# Editing a nanobody against a WD40 repeat

The target is a WD40 repeat from flowering plants (Mesangiospermae).

Target sequence: MLYHTARINCLAWSPDNTMIATGSLDTCVIIYEISKPPSSRITIKGAHLGGVYGLAFTDNCNVVSSGEDACVRLWRLSPQ

Starting nanobody, numbered sequentially along its chain: EVQLVESGGGLVQAGGSLRLSCVASGIDLRDLVLAWYRQPPGNERDWVATIFRAELRYADSVKGRFTVSRDNAKNTLYLQMNSLEPEDTATYYCWDFDRMIWGQGTLVTVSS

Folding the sequences together gives this model.
Amino acid sequence: MLYHTARINCLAWSPDNTMIATGSLDTCVIIYEISKPPSSRITIKGAHLGGVYGLAFTDNCNVVSSGEDACVRLWRLSPQ
Amino acid sequence: EVQLVESGGGLVQAGGSLRLSCVASGIDLRDLVLAWYRQPPGNERDWVATIFRAELRYADSVKGRFTVSRDNAKNTLYLQMNSLEPEDTATYYCWDFDRMIWGQGTLVTVSS
Repeated sequence: MLYHTARINCLAWSPDNTMIATGSLDTCVIIYEISKPPSSRITIKGAHLGGVYGLAFTDNCNVVSSGEDACVRLWRLSPQ
Repeated sequence: EVQLVESGGGLVQAGGSLRLSCVASGIDLRDLVLAWYRQPPGNERDWVATIFRAELRYADSVKGRFTVSRDNAKNTLYLQMNSLEPEDTATYYCWDFDRMIWGQGTLVTVSS
């Protein structure tokens, strides 16, 4: 998936301003490094059934999301 | 087809100002996540600024000098650039995060 299939509903910035997280009613969260090509993005499919309503970075390596499914989820971004 | 077209670039003396425009066709810019990027000669594209609804964010290198705005009636994204420095010389692009499309760019040259 190259981009959201529904309009972006929420957005958050990493504390160091190097990353942006986008959430959509398509249930996905996509995380971009703002200065790198879009192909380097991380896609979290099915993050929230019914859609993503909120996002925040807790630090440069972790994103918290909330959504229609009444859940709050933590996503660790650190690659191995 | 969705298109983004930048304009307003040119040659300007250091300390001067320019206002860039990005006109969208085929899509309404309201509520999109939109950004300005720039590509200095011989370098990669660098992020400049992002607008989403009423939320604005700027790169540290341009904060206080550049202002992004959107005119929904004209379907146009603007970048007001003040106190320009030779390091601001680049091709400036608008970017739509929703559809991941670029404009063709507009060249800004800041002479010392």

All structures and binding changes described here are computational predictions, not measurements.

## Mutant 1: R99N

R99N is predicted to leave binding essentially unchanged. Arg99, in the nanobody's CDR3 loop, only grazes target Tyr3, and the shorter, neutral asparagine finds no lasting partner. There seems to be little here to lose, and the starting design remains the incumbent, the best so far.

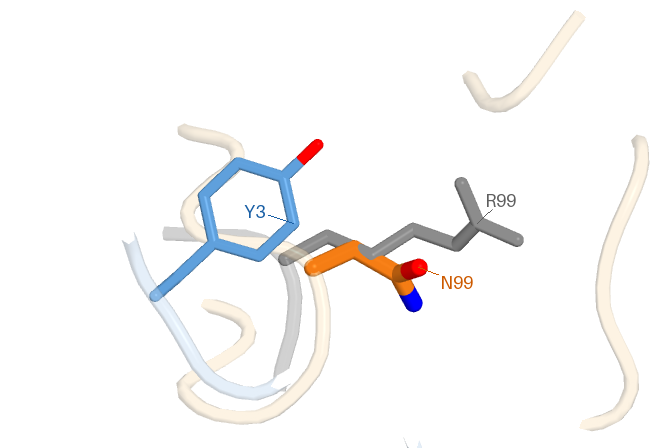
R99N near target Tyr3, with the old side chain gray, the new one orange and target residues blue. Only one of the repeated predictions is pictured each time, with dashes for its possible hydrogen bonds; the text goes by what most predictions agree on, which may be fewer bonds.

## Mutant 2: D28T, F52W and R99N

Together, D28T, F52W and R99N make no appreciable difference to predicted binding. Neither Thr28 in CDR1 nor Asn99 holds a steady contact. In CDR2, Trp52 lies against target Asn9, Cys10 and Leu11, as phenylalanine did. Binder Tyr37 stops packing against target Ile34, and binder Arg53 loses its hydrogen bond to the backbone of target Asn9. The edits are not kept.

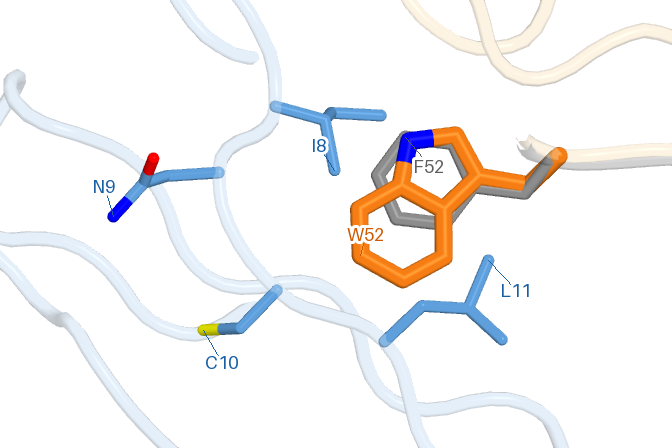
F52W beside target Ile8, Asn9, Cys10 and Leu11.

## Mutant 3: F52W

On its own, F52W is also predicted to be neutral and is set aside. The larger ring reaches the same target residues as phenylalanine. Binder Asp31 gains a salt bridge to target Arg7, perhaps offsetting the loss of Arg53's hydrogen bond and of binder Met100's contact with target Pro38.

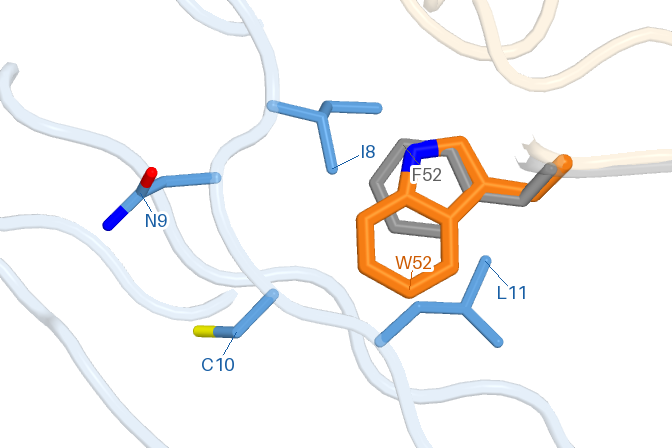
F52W with target residues Ile8 through Leu11.

## Mutant 4: R57M

R57M is predicted to impair binding, so the incumbent stands. In CDR2, Arg57 rests against target Trp13 and hydrogen-bonds to target Asn17. Methionine is similarly long and flexible but lacks the charged, hydrogen-donating tip. That is a plausible cause, although the mutant cannot be placed reliably on the target.

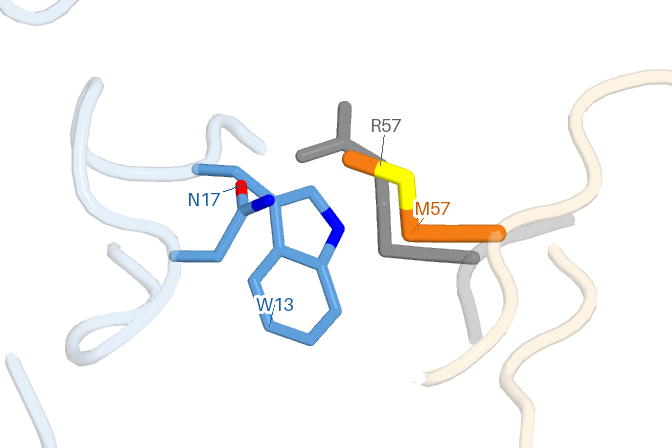
R57M beside target Trp13 and Asn17.

## Mutant 5: F97S

Predicted binding is impaired by F97S, and the edit is dropped. The ring of CDR3's Phe97 sits against target Ile20 and Tyr32. Small, polar serine would probably leave this hydrophobic surface uncovered, but its modelled position is too uncertain to confirm that.

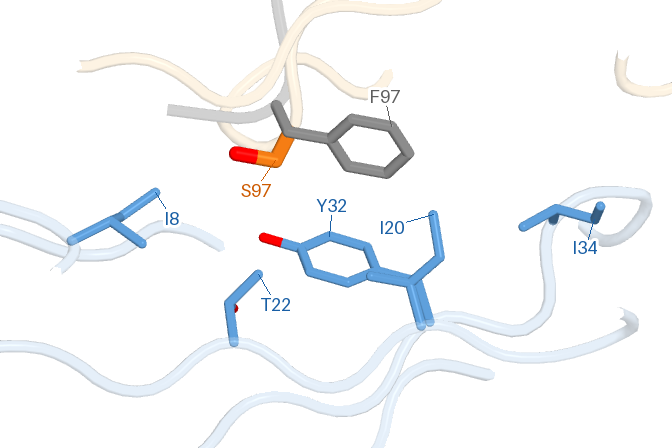
F97S among target Ile8, Ile20, Thr22, Tyr32 and Ile34.

## Mutant 6: D31H, F52H and D98E

The combination of D31H, F52H and D98E is predicted to impair binding and is discarded. Binder Asp31 only brushes target Arg7 and Ile8, whereas Asp98 packs against Ile8 and hydrogen-bonds to its backbone. Glutamate's extra carbon could misplace that bond, and histidine makes position 52 more polar. Without a dependable structure, the edits cannot be told apart.

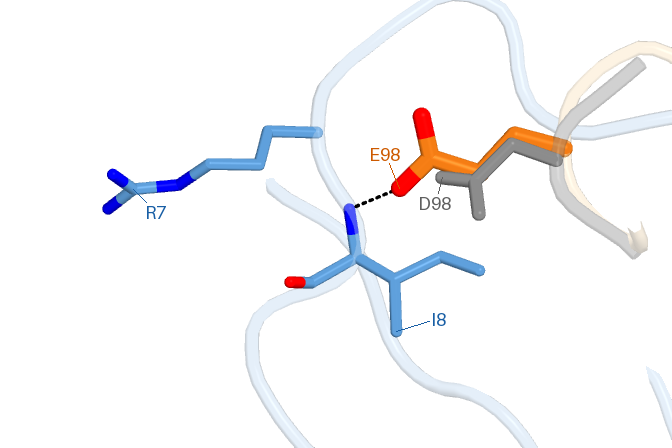
D98E near target Arg7 and Ile8.

## Mutant 7: V33P, R99H and M100H

V33P, R99H and M100H jointly impair predicted binding, leaving the incumbent in place. In CDR1, Pro33 retains valine's contacts with target Ile8 and Leu11, while CDR3's His99 has no stable partner. His100 keeps methionine's packing against target Tyr3 and Tyr32, trades Pro38 for Arg41, and adds a hydrogen bond to Tyr32. These contacts do not explain the decline.

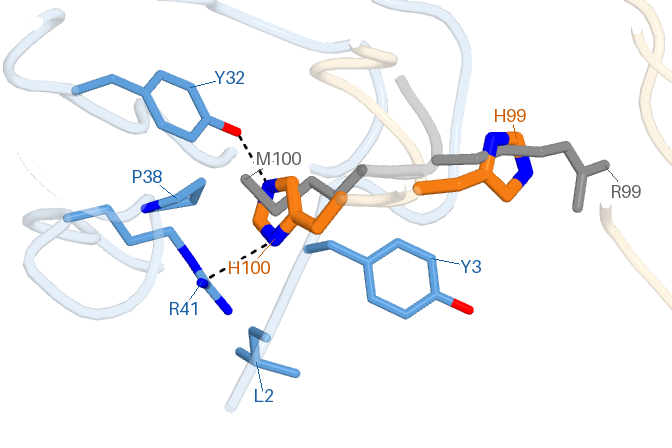
M100H and R99H with target Leu2, Tyr3, Tyr32, Pro38 and Arg41.

## Mutant 8: V33Y, R53L and W95F

V33Y, R53L and W95F are predicted to impair binding severely, and none is retained. No reliable structure emerges, so the reasons are conjecture. Tyrosine may crowd target Ile8 and Leu11, leucine's side chain cannot hydrogen-bond to the target's Asn9 backbone, and phenylalanine offers target Pro38 less surface than CDR3's Trp95 did.

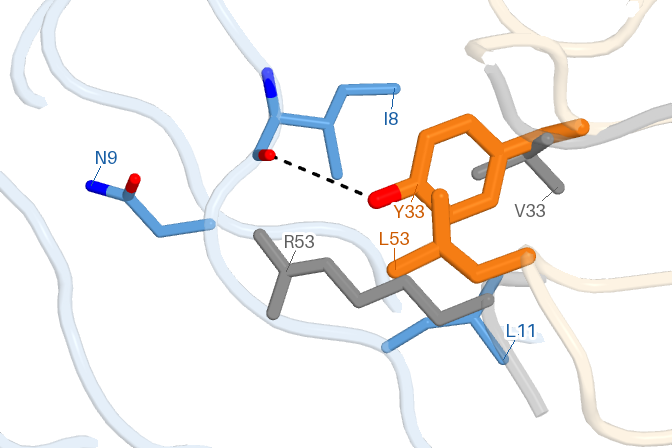
V33Y and R53L near target Ile8, Asn9 and Leu11.

## Mutant 9: F52Y

With F52Y, predicted binding stays about level and the incumbent holds. Tyr52 hydrogen-bonds to the backbone of target Asn9, but its packing narrows to Leu11. Binder Arg53 loses its own bond to that backbone, and binder Tyr37 its packing against target Ile34. A new hydrogen bond may add little when another is lost.

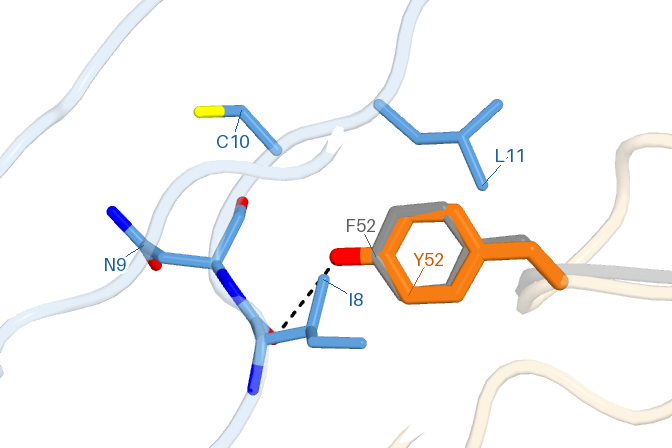
F52Y alongside target Ile8, Asn9, Cys10 and Leu11.

## Mutant 10: L29I, D31G and M100H

L29I, D31G and M100H are predicted to improve binding, and all three enter the new incumbent. In CDR1, position 29 has no steady contact before or after, and Gly31 skims target Arg7 and Ile8 as aspartate did. His100 gives up target Pro38 but stays against Tyr3 and Tyr32, hydrogen-bonding to the latter. The binder's framework adds contacts from Trp47 to target Asn17 and from Trp102 to target Pro38.

Histidine's polar ring plausibly suits these tyrosines. Still, M100H is never tested alone and also appears in mutant 7, so the credit belongs to the set.

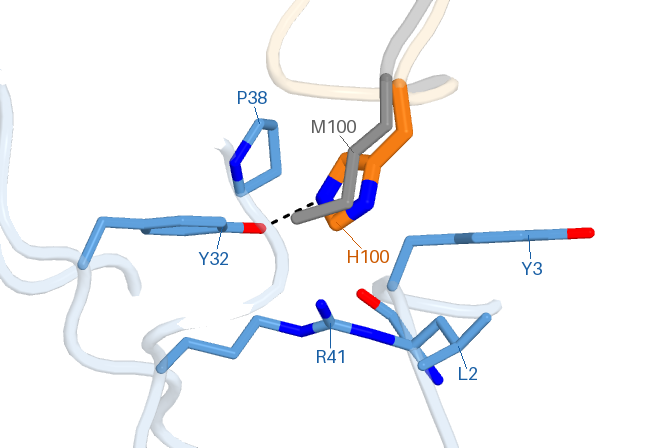
M100H among target Leu2, Tyr3, Tyr32, Pro38 and Arg41.

## Mutant 11: D28T

D28T has no clear effect on predicted binding and is not adopted. Binder Asp28 now lightly touches target Arg7. Threonine gives up that marginal contact, apparently at little cost.

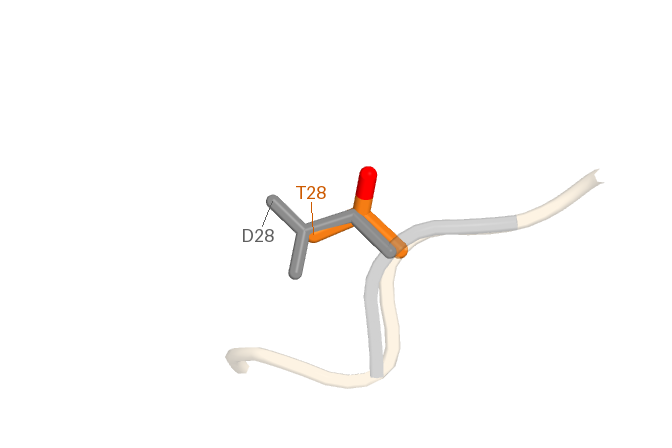
D28T, with no target residue close enough to draw.

## Mutant 12: F97Y

F97Y is predicted to impair binding, so phenylalanine stays. In the incumbent, Phe97 reaches target Ile34 as well as Ile20 and Tyr32. Tyrosine loses Ile34, and binder Trp47 leaves target Asn17. The added hydroxyl may be poorly accommodated here, since burying a polar group without a partner costs energy.

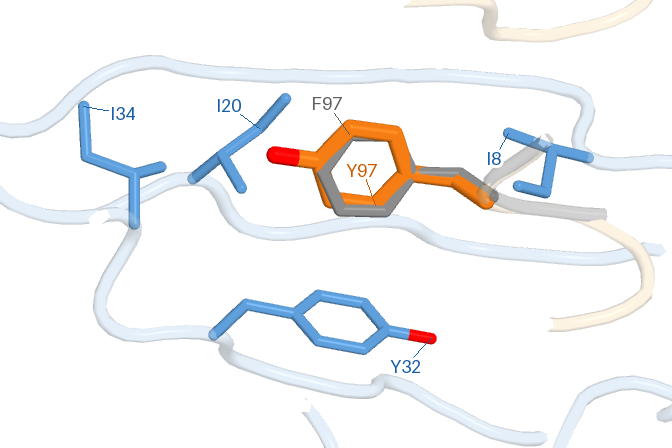
F97Y with target Ile8, Ile20, Tyr32 and Ile34.

## Mutant 13: L32W

L32W greatly impairs predicted binding and is rejected. CDR1's Leu32 scarcely meets target Arg7, whereas tryptophan packs against it, and binder Trp47 again loses target Asn17. The contacts do not account for so large a drop, though the bulky ring might disturb the loop.

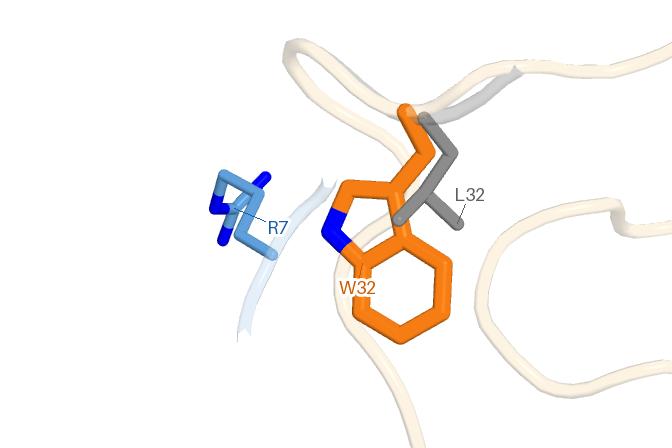
Binder edit L32W beside target Arg7.

## Mutant 14: V33P

Alone, V33P is predicted to impair binding sharply, and valine is retained. Pro33 keeps target Ile8 but loses Leu11. Target Ile34 loses its backbone hydrogen bond with binder Tyr37 and its contact with binder Phe97. Binder Trp47 also leaves target Asn17, although His100 gains a hydrogen bond to target Arg41.

Proline restricts the backbone and has no amide hydrogen, so it may shift the surrounding binding surface. It could have contributed to mutant 7's decline too.

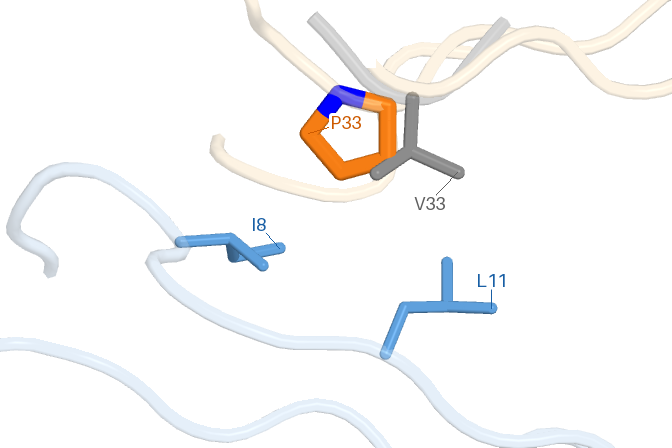
V33P next to target Ile8 and Leu11.

## Mutant 15: F97W

F97W is predicted to improve binding and joins the incumbent. Trp97 preserves the contacts with target Ile20, Tyr32 and Ile34 and extends to Pro37. Binder Tyr37 and Trp95 also meet that proline, and His100 reaches target Pro38, while the framework contacts gained in mutant 10 disappear. Taken with serine and tyrosine, this suggests the patch rewards a broad, mostly nonpolar ring without a hydroxyl.

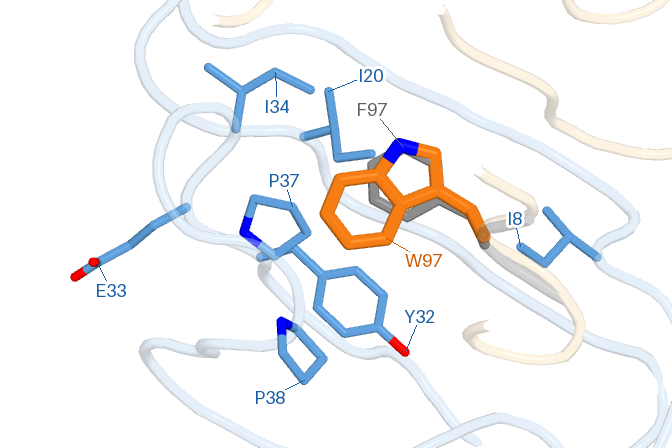
F97W amid target Ile20, Tyr32, Ile34, Pro37 and Pro38.

## Mutant 16: D28T, F52W and E55D

Combining D28T, F52W and E55D impairs predicted binding, so the incumbent is unchanged. Asp28 by now makes a backbone hydrogen bond to target Arg7, which Thr28 lacks. Target Asn9 loses its packing with binder position 52 and its hydrogen bonding with Arg53, and binder Tyr37 leaves target Pro37. In CDR2, Asp55 only brushes target Leu11 and Trp13. The loosening around Asn9 may matter, but no edit is isolated.

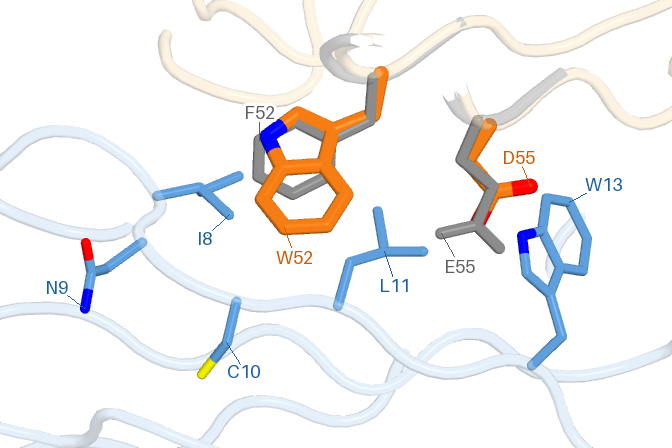
F52W and E55D with target Ile8 through Leu11 and Trp13.

## Mutant 17: D28T

Applied to this incumbent, D28T again leaves predicted binding about the same and is not carried forward. The backbone hydrogen bond to target Arg7 gives way to a glancing touch, suggesting that the bond contributes little.

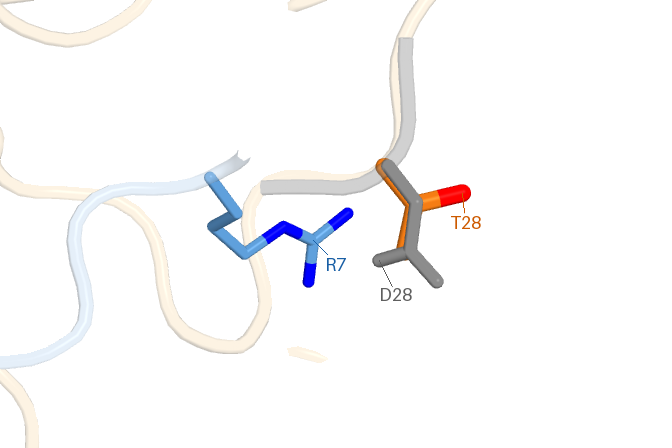
D28T near target Arg7.

## Mutant 18: E55D

By itself, E55D improves predicted binding and becomes part of the incumbent. Glu55 grazes target Trp13, and the shorter aspartate, with the same charge, grazes Leu11 as well. Binder Phe52 stops packing against target Asn9, and Arg53 loses a hydrogen bond to that residue while keeping the one to its backbone.

The contacts offer no clear reason for the gain. The result does suggest that mutant 16 suffers from F52W in that setting, or from the edits interacting.

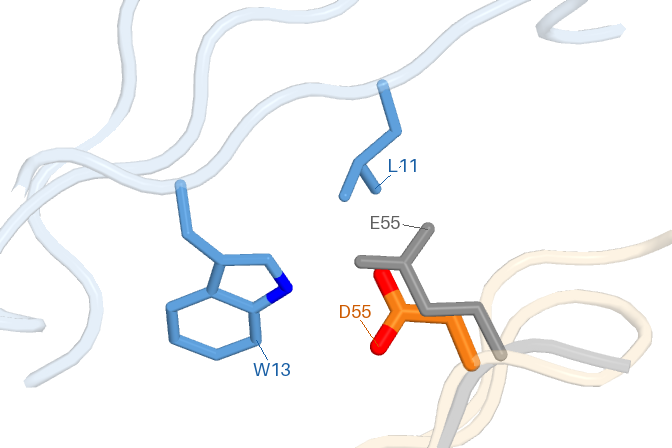
E55D beside target Leu11 and Trp13.

## Mutant 19: V33M

V33M is predicted to impair binding and is left out. Methionine keeps target Ile8 and Leu11 and stretches to Ile20 and Thr22, while binder Phe52 gains target Ile8 and Asn9. However, binder Trp97 loses target Ile20. The longer side chain may compete with tryptophan for space, so extra contacts need not mean a better fit.

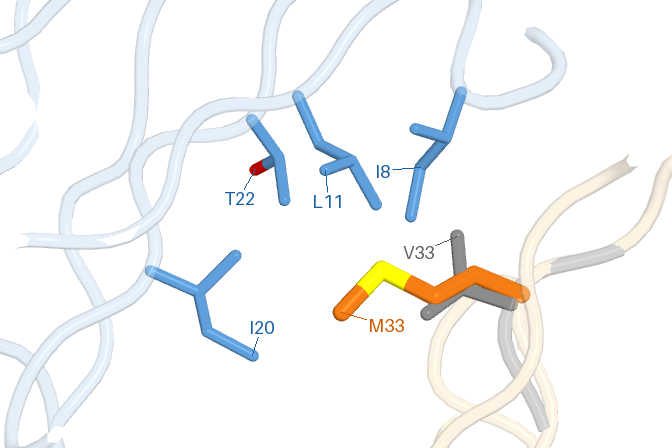
V33M among target Ile8, Leu11, Ile20 and Thr22.

## The final design

The best design carries L29I, D31G, E55D, F97W and M100H, which together are predicted to improve binding greatly over the start. Its interface is modelled with confidence.

Final sequence: EVQLVESGGGLVQAGGSLRLSCVASGIDIRGLVLAWYRQPPGNERDWVATIFRADLRYADSVKGRFTVSRDNAKNTLYLQMNSLEPEDTATYYCWDWDRHIWGQGTLVTVSS

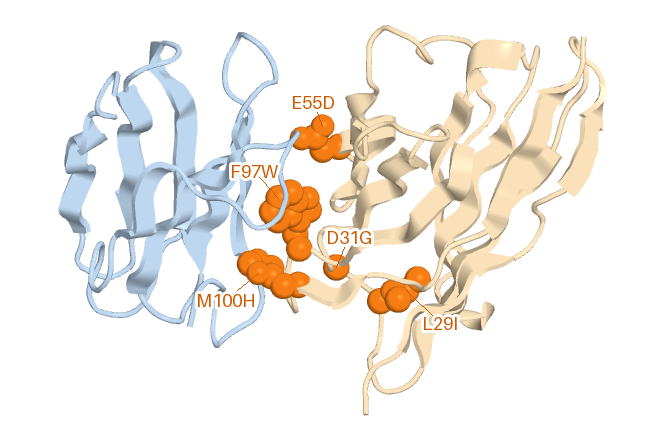
The final complex, with the target pale blue, the binder pale orange and side chains that differ from the start as orange spheres.

## What this target wants from a binder

The predictions favor broad aromatic coverage of target Ile20, Tyr32, Ile34, Pro37 and Pro38. Tryptophan is the best residue tried at binder position 97, supported by Trp95 and the framework's Tyr37, Trp47 and Trp102. His100 offers the target's tyrosines packing and a hydrogen bond, though its benefit appears only alongside Ile29 and Gly31.

Along target Ile8 to Leu11, they favor compact valine at binder position 33 and an aromatic ring at 52, where nothing tried beats phenylalanine. Binder Arg53 and Asp98 hydrogen-bond to the target backbone, although neither is tested alone. Arginine is preferred to methionine at 57, facing target Trp13 and Asn17, and aspartate to glutamate at 55.

The predictions argue against proline or longer side chains at binder position 33, tryptophan at 32, and serine or tyrosine at 97. D28T and R99N, at the margins of the interface, are expected to change little.